# Minibinder design against a bacterial peptidase metallopeptidase domain-containing protein

Target sequence: MCPLTRRNLLIGGSGLLLFGCGGSESYTAAKDYYPVTNRYIFHWGKNSSIVIDKDATNTSYSLGGSVNELSWFETGVNAWANTLNEIGISVSFSASSPDVKVYWLNSTQMLAKAGSPYVLGQATTEKEIYMLKGQDQTTTTAVATHEFGHMLGIWSHSFDSNDLMYPYLNSTSLNNRDKRTLVDFLYELSPDFDLHDVAGPLVHSSTGVSIPHYVSSLTTNGCQIHTSTG

Starting binder sequence: MIEEIKEQIAELIKELEPEQRKTIEKFLKDFFKFYEKNKDKKSPDDLKRKVSEFMFGFFDENKEKFGKNKKIVFWIILLLGQLI

Computed backbone of the complex, before any changes:
């Protein structure tokens, strides 16, 4: 156990050895974040299958993904695969009876749909993911991982720019905080839920609008250009 | 609102063993003192971060005391998160 600062002392109980907090490398600097923004939990059932239509049709605003974009999207989703194995969840890609629909937008369509010109991706409570077209491999892959994290039930953001679930694209890989948030906090400690049992749109009165927009506002790529941690 | 959250937490506390309940009741007193001290002094993002640090620090240090009731305690933490 490490205190809120790496310099704090640990005080043991009566008659116990006192530990100096030597800055355990395994914990203290890692500050876990809430899996959701409210007490309402929306995630899938353990031991279930999630079917993703990675290139869903909507002639109003989806241009479709390029071959490369679709491949990078799959790679990004599959970054969760080992973590999902811990809770028995499998993912497959099919246009047949999908649980999640992915749409591919240009910048004009994304601005119109998401309300911001700086959105790289967005996950919605309608079980949809919007991906901005024209990004490079690293960006597209990382955004896919991030948006699928929301779709798995992490309807929040990390406070640490080293986490993939941070609201701005800085880290491009999942870390132990992202994985603990999904497995330990959301699926093991939070109430059971299964989005397969929801017949209509999700009702999430406290979070939906703000979280999707904030998650997908990665135009603070300028923050990444500044290379600040925050 | 805070009173509704307090009522929901009170119901969850009934599920705890006496010593676990004492631990949670002390934490809640300390949390609300901390929250009242900080809620008007921090930006919304700073407050969220500080509250998260306080709650997860408590949870990590004490989770072994709760045994099977670890979920109930985590639910209390989720409810407190509604304040931010």
């Amino acid at each position: 156990m490490c205190p809120l600062t790496r310099r704090n002392l640990l005080i043991g109980g009566s008659g116990l050895l006192l530990f100096g907090c030597g800055g355990s490398e395994s914990y203290t600097a890692a500050k876990d974040y809430y899996p959701v923004t409210n007490r309402y939990i929306f995630h899938w059932g353990k031991n279930s299958s999630i079917v993703i239509d990675k290139d869903a049709t909507n002639t109003s605003y989806s241009l479709g993904g390029s071959v490369n974009e679709l491949s990078w999207f799959e790679t990004g989703v599959n970054a969760w695969a080992n973590t999902l194995n811990e809770i028995g969840i499998s993912v497959s890609f099919s246009a047949s009876s999908p649980d999640v629909k992915v749409y591919w937008l240009n910048s004009t369509q994304m601005l119109a749909k998401a309300g911001s010109p700086y959105v790289l991706g967005q996950a919605t409570t309608e079980k949809e993911i919007y991906m901005l077209k024209g990004q490079d491999q690293t960006t597209t892959t990382a955004v896919a991982t991030h948006e699928f994290g929301h779709m798995l039930g992490i309807w929040s953001h990390s406070f640490d720019s080293n986490d993939l679930m941070y609201p701005y694209l800085n880290s491009t890989s999942l870390n132990n905080r992202d994985k603990r948030t999904l497995v330990d906090f959301l699926y093991e400690l939070s109430p059971d839920f299964d989005l397969h049992d929801v017949a209509g749109p999700l009702v999430h009165s406290s979070t939906g609008v703000s979280i999707p927009h904030y998650v997908s506002s990665l135009t603070t790529n300028g923050c990444q250009i500044h290379t600040s941690t925050g | 609102m805070i009173e509704e959250i307090k009522e929901q937490i009170a119901e969850l506390i009934k599920e705890l063993e006496p010593e676990q309940r004492k631990t949670i009741e002390k934490f809640l007193k300390d949390f609300f003192k901390f929250y009242e001290k900080n809620k008007d002094k921090k930006s919304p993002d700073d407050l969220k971060r500080k509250v998260s640090e306080f709650m997860f620090g408590f949870f990590d240090e004490n989770k072994e005391k709760f045994g099977k009731n670890k979920k109930i305690v985590f639910w209390i933490i989720l409810l407190l998160g509604q304040l931010i």

All structures and outcomes here were predicted by computation, and none was measured.

## Round 1: S52I/E53Y

On binder helix 3, S52 rested against target F159, while E53 had no consistent partner. Predicted binding deteriorated sharply, and the starting design remained the parent sequence. The variant could not be placed reliably on the target, so contacts could not explain the loss.

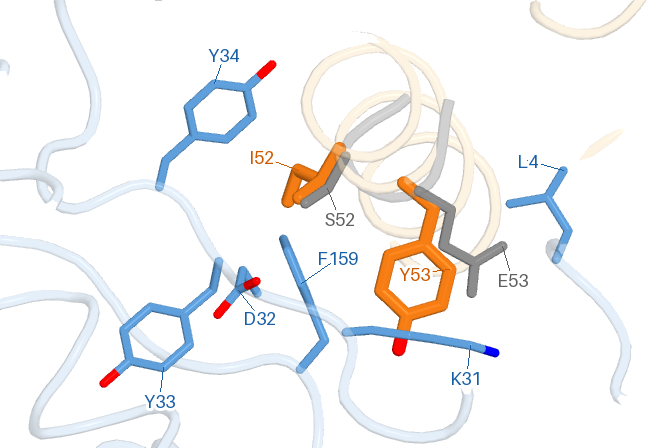
S52I/E53Y laid onto the earlier pose near target Y34 and F159, with old side chains gray, new ones orange and target residues blue. These views use one predicted model apiece and draw its polar contacts as dashes; only those that persist from model to model count as bonds in the text.

## Round 2: D45Y/R49K

Binder D45 made no lasting contact, and R49 lay against target F159. The modelled pair enhanced binding and was carried forward. In a shifted pose, both Y45 and K49 met F159. An aromatic ring plausibly suited this phenylalanine better than a carboxylate, although neither mutation was tested alone.

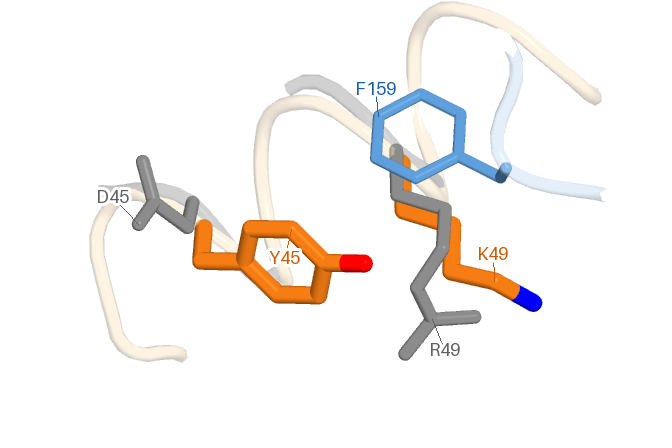
D45Y/R49K beside target F159, with the old binder laid onto the new pose.

## Round 3: F56M/F59Y

Binder F56 touched target D32, Y33, Y34 and F185, while binder F59 touched target F185 and L189. Predicted affinity moved upward, and both mutations joined the parent sequence.

The new side chains kept those partners, but the pose moved. Binder D60 reached target D32 and binder Q82 hydrogen-bonded to target R39, while binder W75 and L78 gave up some contacts. Flexible methionine, the added hydroxyl or both may have let helix 3 settle better.

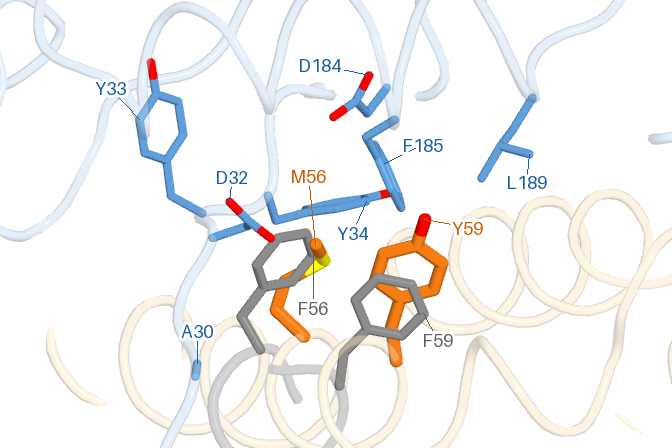
F56M/F59Y among target D32, Y33, Y34, F185 and L189.

## Round 4: D60Y

Binder D60 hydrogen-bonded to the backbone of target K31 and D32, but sat close to the negative charge of D32. The target was predicted to be bound better than by the parent sequence, and the mutation was kept.

Y60 lay against target D32 and R180, probably replacing charge repulsion with useful packing. The pose also shifted, bringing Q8, L12 and E15 of binder helix 1 to target V209, H204 and S206, respectively.

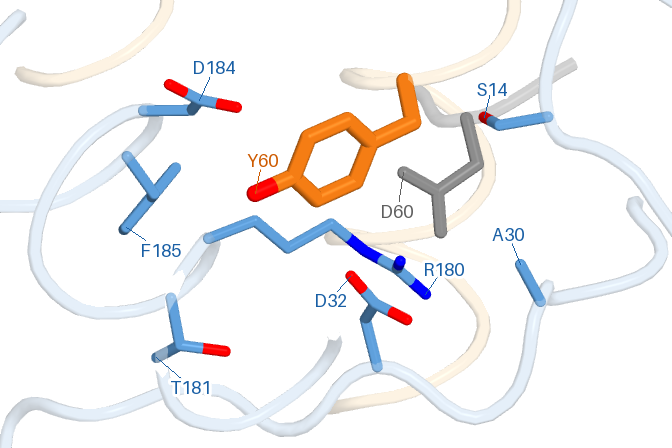
D60Y near target D32, R180 and D184.

## Round 5: Y59F/L79V

Binder Y59 contacted target F185 and L189, and L79 on binder helix 4 contacted target V209. Computed binding deteriorated, and the pair was dropped. F59 kept both partners, but V79 only grazed target V209 and I211. Either the missing hydroxyl or the shorter reach of valine could have been responsible.

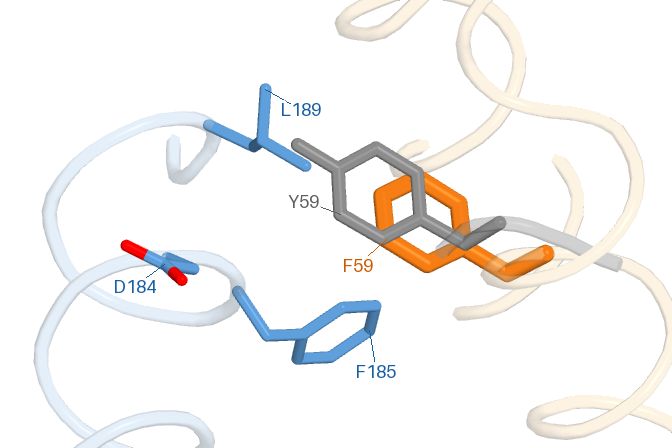
Y59F beside target D184, F185 and L189.

## Round 6: K48R/Q82L

Binder K48 and Q82 touched target F159 and R39, respectively. In the model, the pair left binding essentially unaffected and was not retained. R48 traded F159 for target T37 and a hydrogen bond to the backbone of target V36, perhaps an even exchange. L82 stayed against R39.

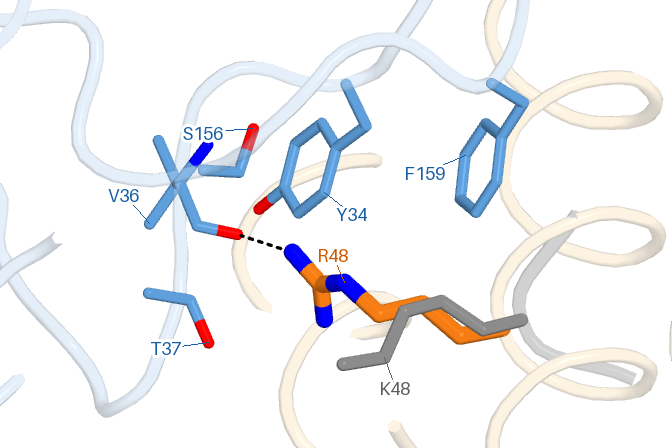
K48R near target V36, T37 and F159.

## Round 7: L12R

Binder L12 sat against target H204 and V209. Predicted affinity hardly moved, and the parent sequence stood. R12 only brushed target T207 and G208. As the pose shifted, binder E15 lost its hydrogen bond, while new contacts, including binder L78 with target H204, may have compensated.

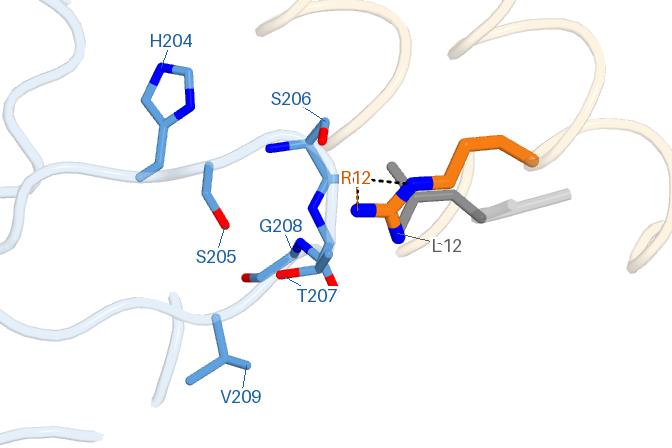
L12R beside the target stretch from H204 to V209.

## Round 8: L12Y

Tyrosine replaced the same leucine next to target H204 and V209. The target was expected to be bound about as well as by the parent sequence, which was kept. Y12 found no stable partner, suggesting that the leucine's contacts contributed little.

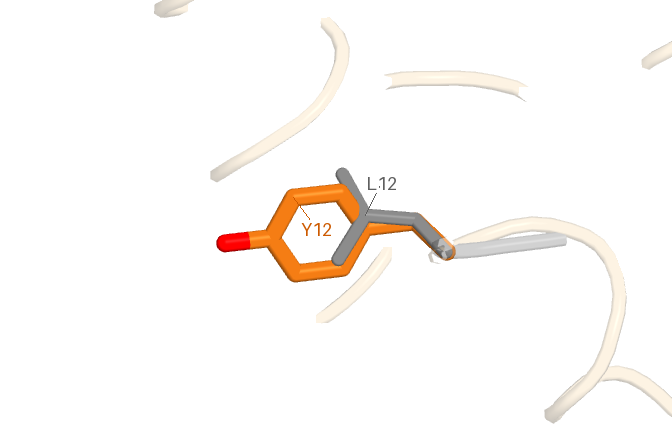
L12Y with the old binder laid onto the new pose and no target residue near enough to draw.

## Round 9: M55E/K71L

Binder M55 leaned on target Y34, and binder K71 on target L189. Predicted binding deteriorated greatly, and the pair was discarded. E55 no longer held onto the target, and L71 moved to target D192. Replacing a hydrophobic neighbour of Y34 with a charge was a plausible cause, but its effect was not separated from that of K71L.

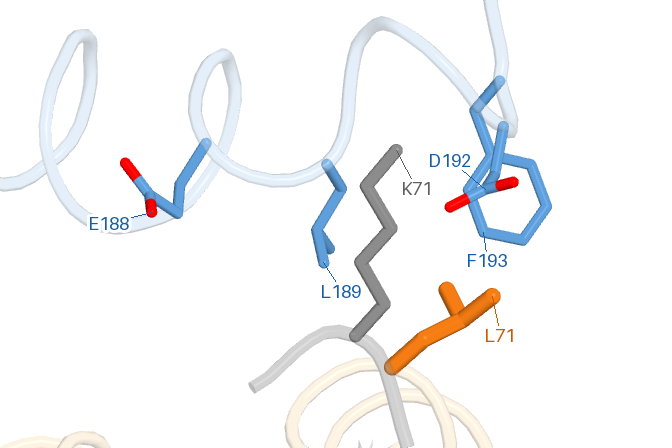
K71L near target E188, L189 and D192.

## Round 10: L12R/Y45F

Binder L12 touched target H204 and V209, and binder Y45 touched target F159. The modelled pair impaired binding and was rejected. F45 still met F159, but the pose shifted and helix 1 lost contacts, including those at position 12. Because L12R alone had been neutral, the loss pointed to the Y45 hydroxyl, at least in this combination, although no contact explained its role.

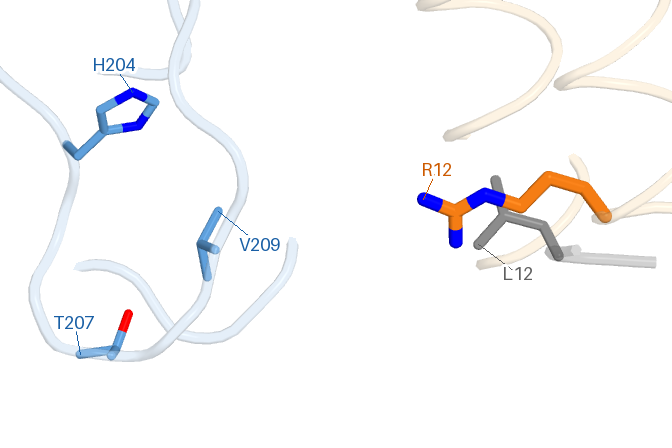
L12R near target H204, T207 and V209.

## Round 11: E11F/G57Y

Binder E11 and G57 made only glancing contact with target T207 and T28, respectively. Computed affinity stayed about level, and neither mutation was adopted. F11 settled against T207 and Y57 against target A30, so extra bulk along these loops seemed to add little.

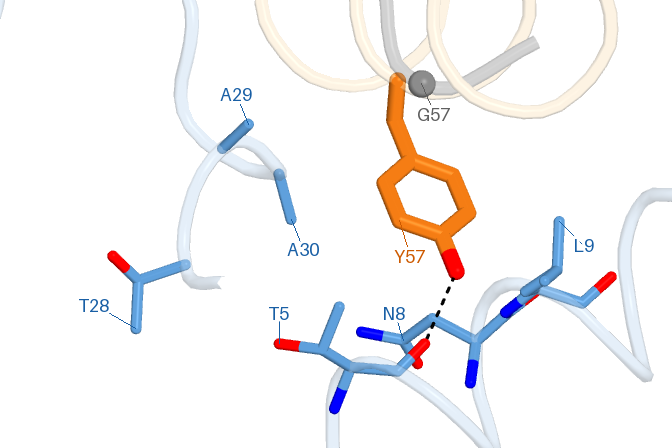
G57Y near target T28, A29 and A30.

## Round 12: D30N

D30 on binder helix 2 skimmed target Y27. The variant was predicted to bind about as well as the parent sequence and was set aside. N30 had no regular partner, consistent with a peripheral position where charge mattered little.

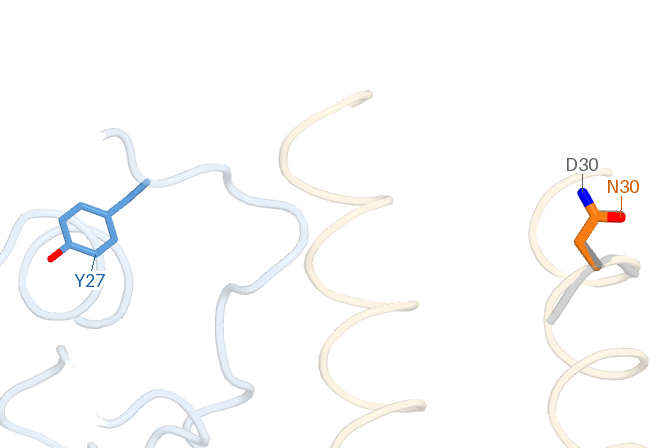
D30N beside target Y27.

## Round 13: F34S/Q82E

Binder F34 had no persistent target contact, while binder Q82 lay against target R39. Predicted binding was essentially unchanged, and the parent sequence stayed. S34 remained off the interface, and E82 formed a salt bridge with R39. The cost of desolvating the charges, or the loss of F34, may have cancelled any gain.

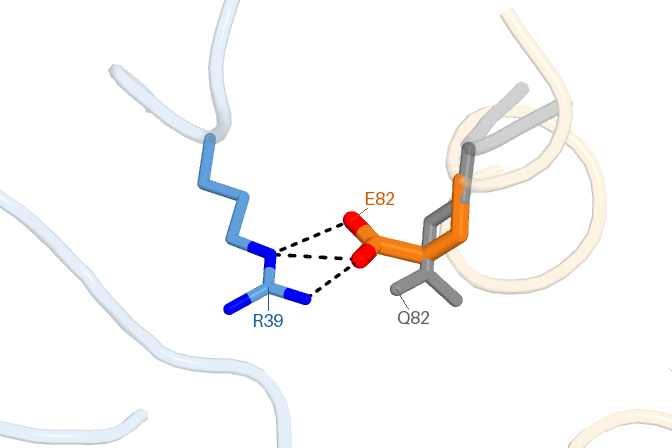
Q82E beside target R39.

## Round 14: L79Y

Binder L79 rested on target V209. The mutation appeared to leave modelled binding unaffected and was not carried forward. Y79 only brushed target H204 and S205, and binder Q8 and L12 lost contacts as the pose shifted. New contacts from binder E53 and M56 to target T28 and P35 may have made up the difference.

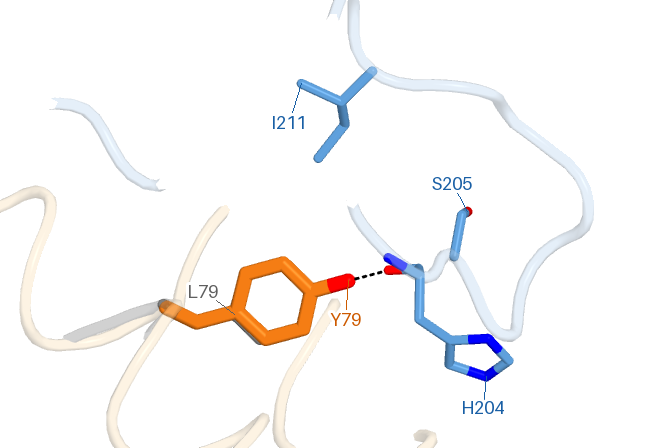
L79Y near target H204, S205 and I211, with the old binder laid onto the new pose.

## Round 15: M56G

Binder M56 sat among target D32, Y34 and F185. Predicted affinity moved steeply downward, so methionine stayed. G56 scarcely reached D32, the pose shifted, and binder Y60 lost target D32 and R180. Glycine probably left a gap between the aromatic rings and may also have destabilized helix 3.

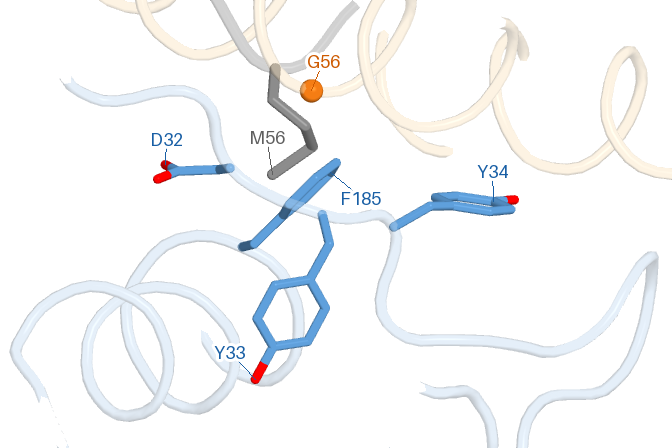
M56G among target D32, Y33, Y34 and F185.

## Round 16: F54M/G57R

Binder F54 contacted target Y27, and binder G57 lightly touched target T28. The target was predicted to be bound about as well as before, and the parent sequence was retained. Neither new residue engaged the target, and binder F58 also lost Y27, suggesting that this loop contact was dispensable.

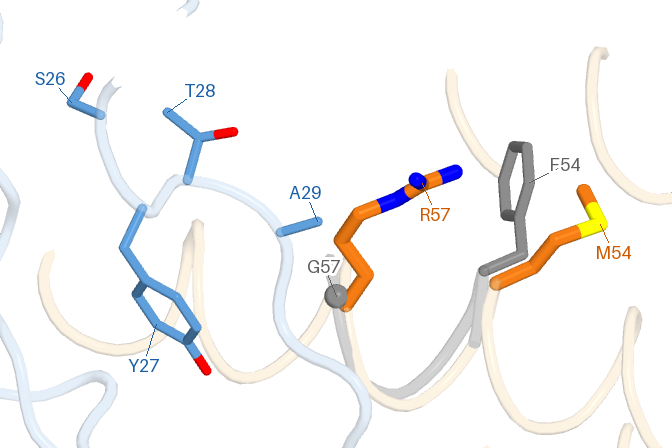
F54M/G57R beside target S26, Y27, T28 and A29.

## Round 17: Q8Y/F58W

Binder Q8 touched target V209, and binder F58 touched target Y27. Computed binding deteriorated severely, and the pair was dropped. Both larger rings kept those partners, but the pose moved, and binder L12, E15 and L78 lost target H204, S206 and I211, respectively. Bulk at either site may have pushed the helices out of position.

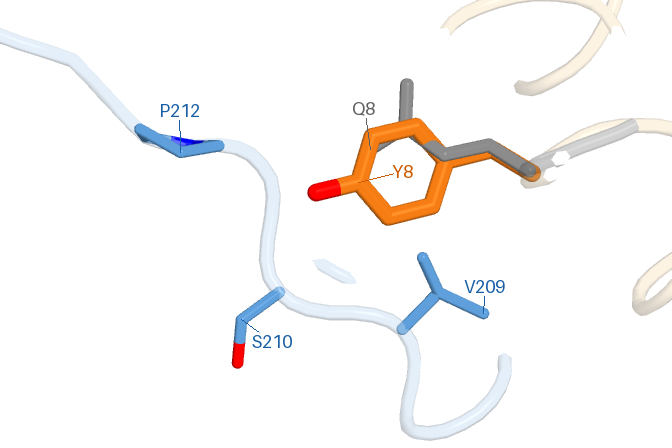
Q8Y near target V209, S210 and P212, with the old binder laid onto the new pose.

## Final design

The best design came from round 4. It carried D45Y/R49K/F56M/F59Y/D60Y and was predicted to bind far better than the start, with a confidently modelled interface.

Final sequence: MIEEIKEQIAELIKELEPEQRKTIEKFLKDFFKFYEKNKDKKSPYDLKKKVSEFMMGFYYENKEKFGKNKKIVFWIILLLGQLI

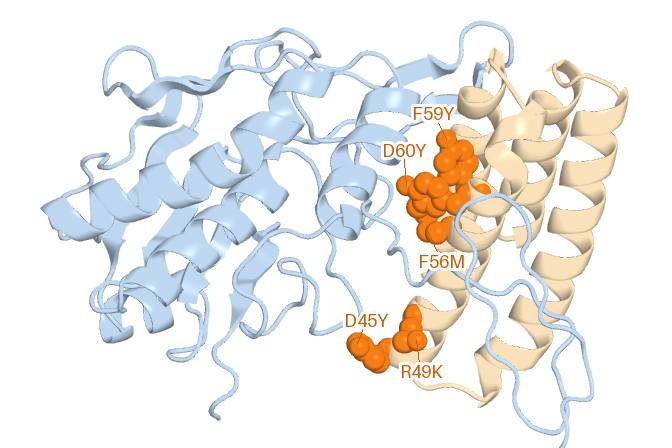
The final complex, with the target pale blue, the binder pale orange and side chains that differ from the start as orange spheres.

## What this target wants from a binder

The predictions favored hydrophobic and aromatic cover for target Y34, F185 and L189, supplied by binder M55, M56 and Y59 on helix 3 and F74 and I77 on helix 4. Single mutations gave the clearest evidence, supporting a substantial nonpolar side chain at binder position 56 and tyrosine over an acid at position 60, beside target D32. Paired mutations supported tyrosine at position 45, facing target F159, and at position 59. Binder W75 and L78 extended the hydrophobic surface toward target P191, I41 and I211, although they, like F74 and I77, were never mutated.

The predictions disfavored M56G and the pairs S52I/E53Y, M55E/K71L and Q8Y/F58W most strongly, followed by both variants that removed a tyrosine hydroxyl. Binder positions 11, 12, 30, 54, 57 and 82 tolerated the changes tried without gaining from them. Overall, the predictions favored keeping the aromatic patch filled and keeping acidic binder residues away from target D32 and probably Y34.